# Tuning a minibinder against a Nocardiopsis glyoxalase-superfamily protein

The target, a Nocardiopsis glyoxalase/bleomycin resistance protein/dioxygenase superfamily protein: MPESIFATHACLDSLVLYTTRAEECRDFYNALGLAFGEESDPVRDGPSRYTSRLPLGPVLEIRPAPDGHGASDLRLSLALDVTETDPPLSRGEHLLIDPDGRRVDVTVL

The 70-residue starting binder: SPPYAVELNFSVIGKREDIEKLIKKLRDLAKKNGWGVEISPKLVDPEKDIYLVKARFPSNNMDISLEDLV

The site consisted mainly of two target strands. The binder's first strand paired with target Cys11 to Tyr18, and its fourth with the stretch around target Arg75 and Ser77, while hydrophobic side chains rested on nearby target leucines. All structures and effects on binding were computed, not measured.

## E7R

Binder Glu7 paired with target Val16 and hydrogen-bonded to target Tyr18. With arginine there, predicted affinity decreased. No reliable pose emerged, but a positive charge may be unwelcome near target Arg63.

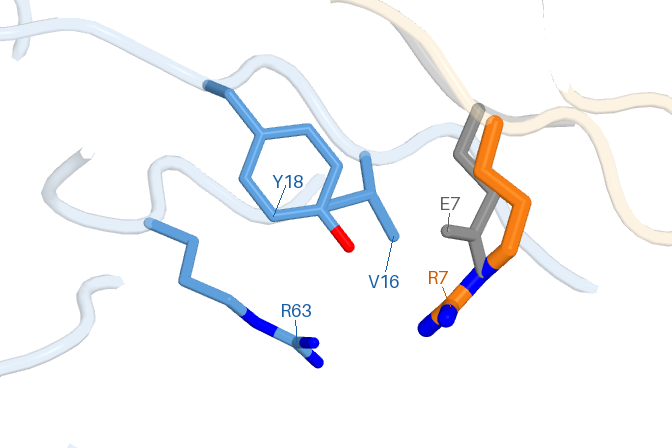
E7R, with the old side chain gray, the new one orange, and target Val16, Tyr18 and Arg63 blue. These views use one predicted model apiece and draw its polar contacts as dashes; the description keeps to bonds found in a majority of the models.

## L22Q

Leu22, in the binder's first helix, had no lasting target contact. Glutamine was favored by the calculation, and this design became the baseline. Gln22 hydrogen-bonded to the backbone of target Ile5 and Ala7, which a leucine side chain cannot do and which may explain the gain. Binder Glu7 also gained a salt bridge to target Arg63, although the fourth strand lost some contacts.

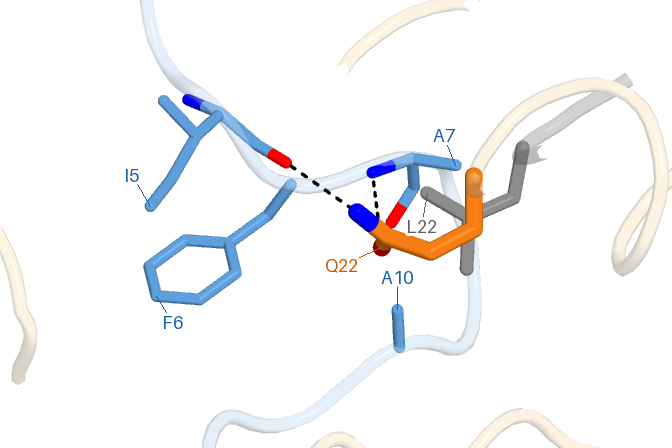
L22Q near target Ile5, Phe6, Ala7 and Ala10, with the old binder overlaid on the new pose.

## P3F

Binder Pro3, in a loop, rested against target His69. Phenylalanine left predicted affinity about the same and was not kept. The ring also reached target Gly68, but binder Gln22 lost its hydrogen bonds, perhaps cancelling any benefit.

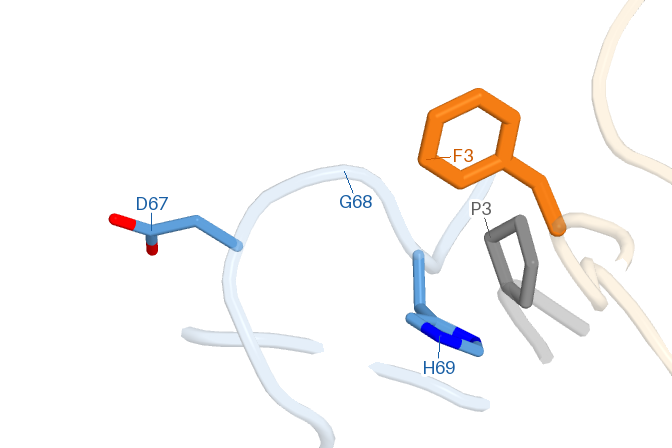
P3F beside target Asp67, Gly68 and His69.

## K21R

Lys21, on the binder's first helix, made no consistent contact with the target. The arginine design was about as likely to bind, by the model, so the baseline stood. The pose shifted, but Arg21 kept the charge and stayed off the target, which probably explains the indifference.

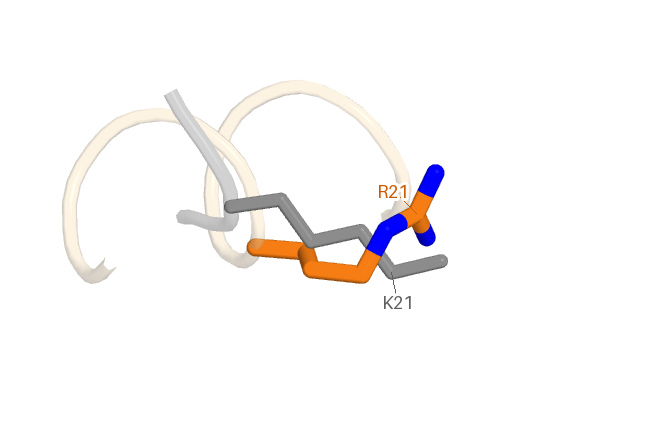
K21R, with the old binder overlaid on the new pose and no target residue near enough to draw.

## Y4F, N9S, I13E and S59T

Binder Tyr4 touched target Tyr18 and His69. In the binder's first strand, Asn9 paired with target Asp13 and Ser14, and Ile13 with target His9; loop residue Ser59 had no regular partner. With all four changed, the modelled interface deteriorated sharply.

Strand pairing survived, and binder Thr59 grazed the target. Binder Phe4, however, lost the hydrogen bond to target His69 and most packing on target Tyr18. That loss may have mattered, though no change was isolated.

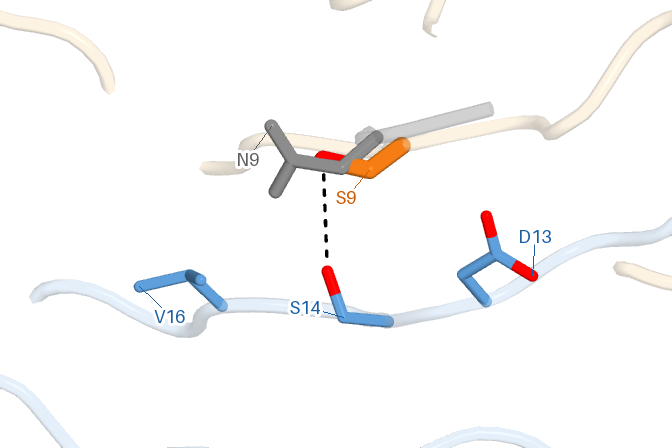
N9S beside target Asp13, Ser14 and Val16.

## S11P

Binder Ser11 paired with the backbone of target Cys11 and hydrogen-bonded to target Asp13. The proline design was expected to be a far weaker binder, and could not be placed reliably. Proline lacks a backbone amide hydrogen, so it probably broke the strand pairing.

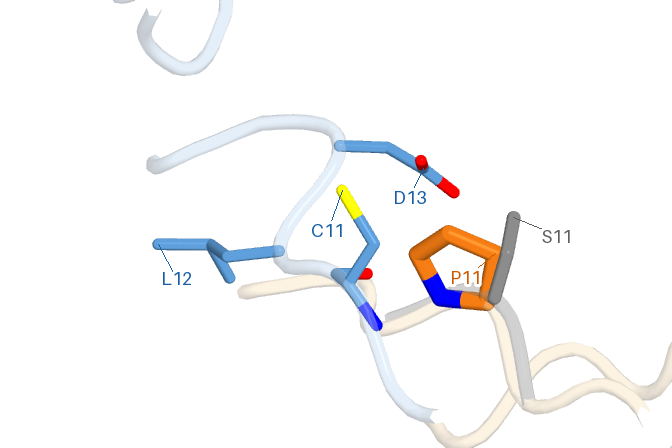
S11P overlaid on the earlier pose, near target Cys11, Leu12 and Asp13.

## L8V, I64V, L69R and V70A

In the binder's strands, Leu8 contacted target Leu12 and Leu15, and Ile64 target Leu74 and Arg75. In its tail, Leu69 lay against target Leu12, and Val70 brushed target Phe6. Together, the changes were disfavored by the calculation.

In a shifted pose, binder Val64 gained strand pairing and Arg69 reached target Leu109, but binder Val8 and Ala70 made only glancing contact. Smaller or charged side chains may have covered the hydrophobic surface less well.

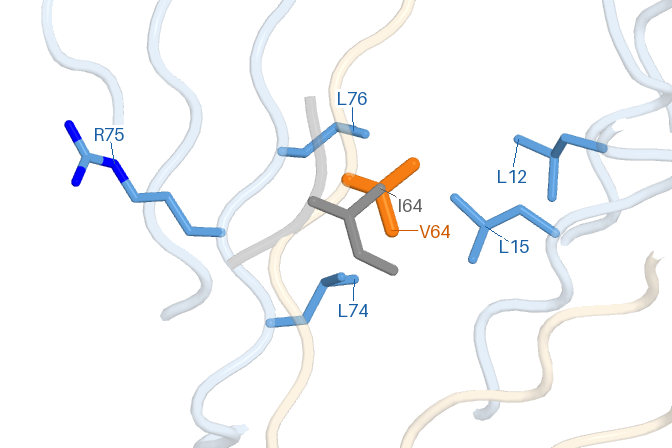
I64V among target Leu12, Leu15, Leu74, Arg75 and Leu76.

## S11H, K25R, D63S and I64L

Binder Ser11 bonded to target Cys11 and Asp13, and helical Lys25 touched target Ser4 and Ile5. Binder Asp63 formed a salt bridge with target Arg103, while Ile64 met target Leu74 and Arg75. Predicted affinity increased, and all four changes entered the baseline.

Binder His11 kept serine's hydrogen bonds and added packing on target Asp13, while Arg25 lay against target Phe6 and Ala7. Binder Ser63 lost the salt bridge, and Leu64 retained only the packing on target Leu74. The new packing may have outweighed the losses, but no single change can be credited.

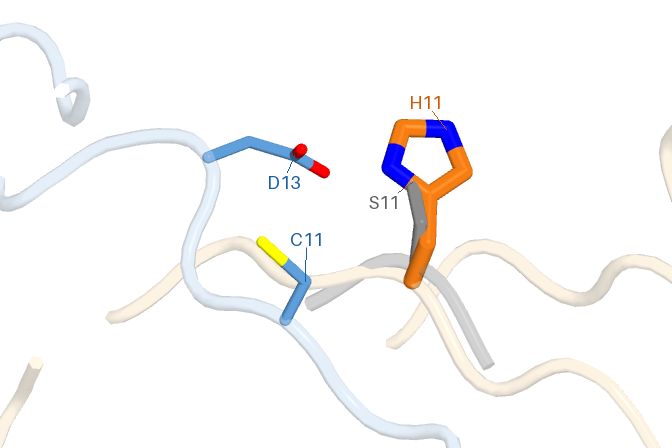
S11H beside target Cys11 and Asp13.

## L69K

Binder Leu69 nestled against target Ile5, Phe6 and Leu12. Lysine made the design far less likely to bind, by the model. The pose moved, and Lys69 met target Asp81 instead, probably because its charge suited the hydrophobic patch poorly.

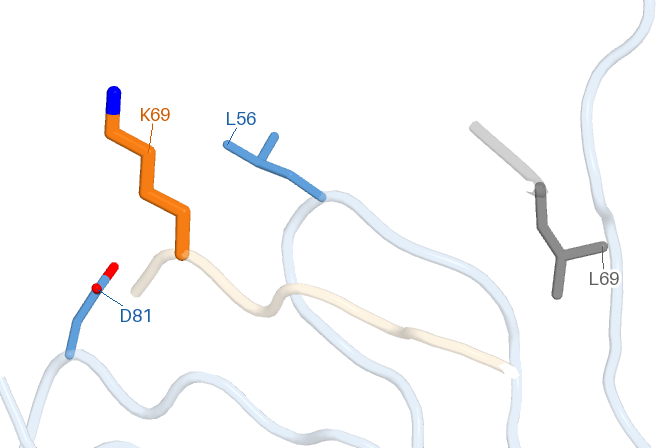
L69K near target Leu56 and Asp81, with the old binder overlaid on the new pose.

## A5Y

Ala5, in the binder's first strand, paired with target Tyr18 and touched target Gly70. With tyrosine, the modelled interface improved, and the change joined the baseline. Tyr5 preserved the pairing and leaned on target His69 and Ser72, suggesting that its ring covered this loop better than a methyl group could.

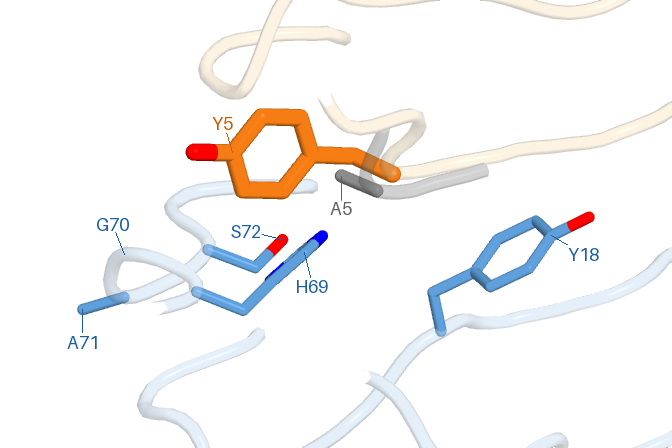
A5Y beside target Tyr18 and His69 to Ser72.

## M62G

Met62, in the binder's fourth strand, paired with the backbone of target Arg75. On changing it to glycine, predicted affinity decreased steeply. Gly62 only skimmed target Leu74 and Arg75. Glycine's flexibility likely loosened the strand, since even a backbone contact can depend on the side chain.

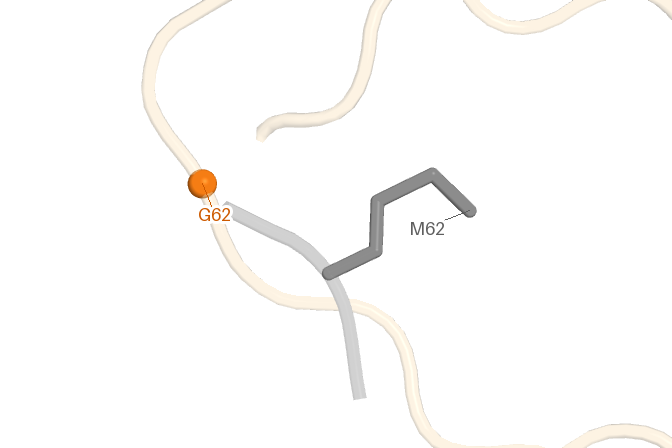
M62G, with the old binder overlaid on the new pose and no target residue near enough to draw.

## Y4V

Binder Tyr4 lay against target Tyr18 and made a backbone hydrogen bond to target His69. Valine was strongly disfavored by the calculation. It touched both residues but lost that bond, and binder Tyr5 slipped off target His69. Tyrosine may have held this binder loop in position.

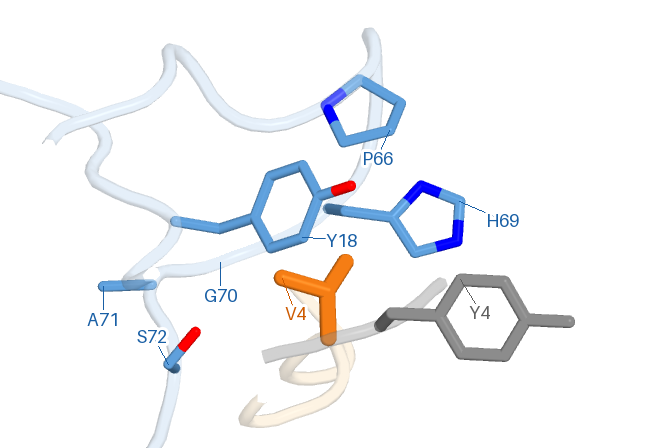
Y4V near target Tyr18, Pro66 and His69 to Ser72.

## H11E, N61H, M62D and L66M

Binder His11, Met62 and Leu66 paired with target Cys11, Arg75 and Ser77, respectively, while binder Asn61 grazed target Asp73. The resulting design was expected to be a much weaker binder. It had no dependable pose to explain why, though binder Glu11 might have repelled target Asp13.

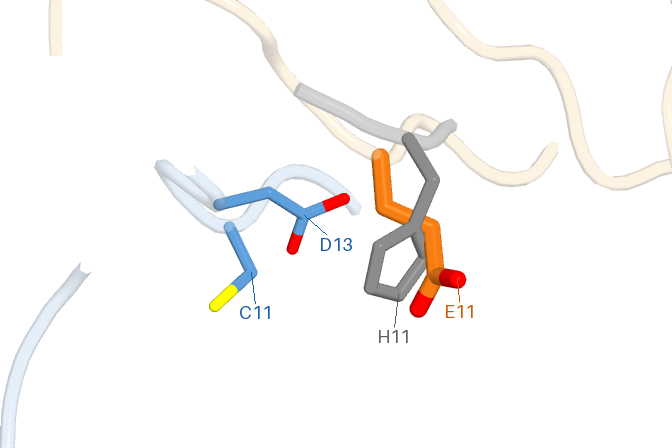
H11E beside target Cys11 and Asp13.

## Y5L, E7I, I13L and S65T

Binder Tyr5, Glu7 and Ile13 paired with target Tyr18, Val16 and His9, respectively; binder Ser65 brushed target Ser77. Predicted affinity decreased greatly with these changes. The pose was uncertain, so blaming the lost aromatic ring or acidic group remains conjecture.

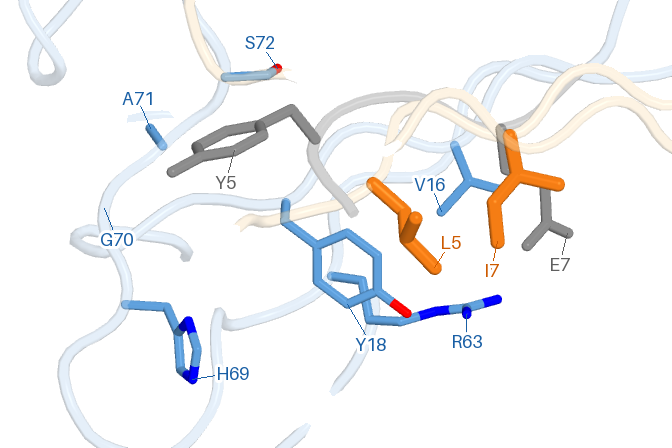
Y5L and E7I near target Val16, Tyr18, Arg63 and His69 to Ser72.

## E7L, L8Q, H11T and L66Y

Binder Glu7 and His11 made polar contacts with target Arg63 and Asp13, respectively. Binder Leu8 covered target Leu12 and Leu15, and binder Leu66 covered target Leu56, Pro58 and Leu78. By the model, this design was far less likely to bind. No trustworthy pose was found; polar glutamine among leucines, or crowding by tyrosine, could have contributed.

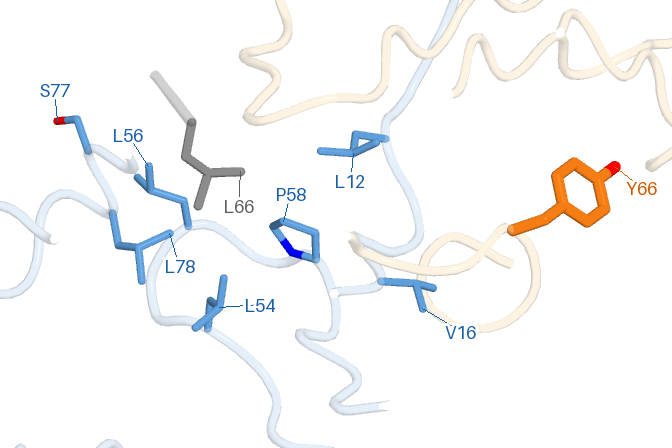
L66Y overlaid on the earlier pose, near target Leu12, Val16, Leu54, Leu56, Pro58, Ser77 and Leu78.

## Y5I, E7L, N9Y and S63Y

Binder Tyr5, Glu7 and Asn9 paired along target Asp13 to Tyr18, while binder Ser63 lightly touched target Leu74 and Arg75. The modelled interface deteriorated severely, leaving no reliable contacts to interpret. Like every design that replaced binder Glu7, this one lost its pose, hinting that the glutamate mattered.

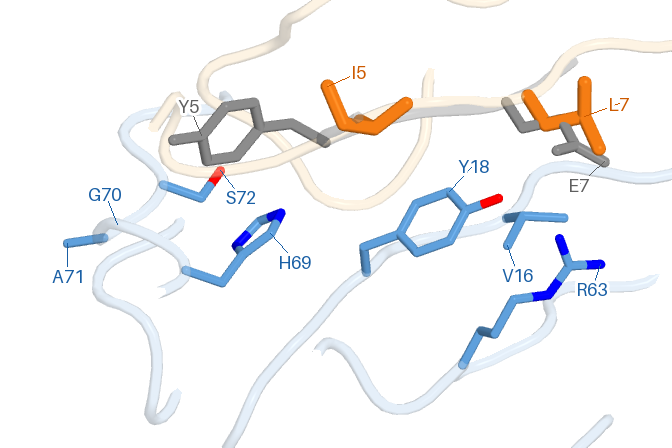
Y5I and E7L near target Val16, Tyr18, Arg63 and His69 to Ser72.

## A5Y, S11H, L22Q, K25R, D63S and I64L combined

The best design carried these six changes, had a confidently modelled interface, and was expected to be a far stronger binder than the start.

Its sequence: SPPYYVELNFHVIGKREDIEKQIKRLRDLAKKNGWGVEISPKLVDPEKDIYLVKARFPSNNMSLSLEDLV

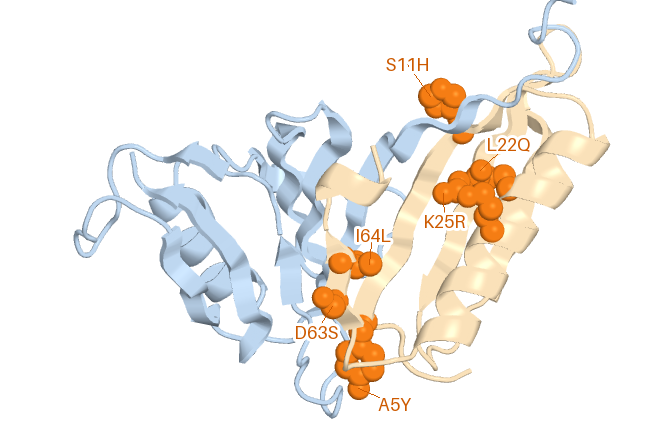
The final complex, with the target pale blue, the binder pale orange and the changed side chains as orange spheres.

## What this target wants

The predictions favored two paired binder segments: positions 5 to 13 along target His9 to Tyr18, and positions 60 to 66 along target Asp73 to Ser77. On the binder, they favored tyrosines at 4 and 5 beside target Tyr18 and His69, glutamate at 7 near target Arg63, and glutamine over leucine at 22. Serine or histidine at binder position 11 supplied hydrogen bonds to target Asp13, and binder leucines at 8, 64, 66 and 69 covered hydrophobic surface, though among those leucines only 69 was tested alone.

By the calculation, a binder should avoid proline at 11 and glycine at 62 within its paired strands, positive charge at 7 or 69, and valine in place of the ring at 4.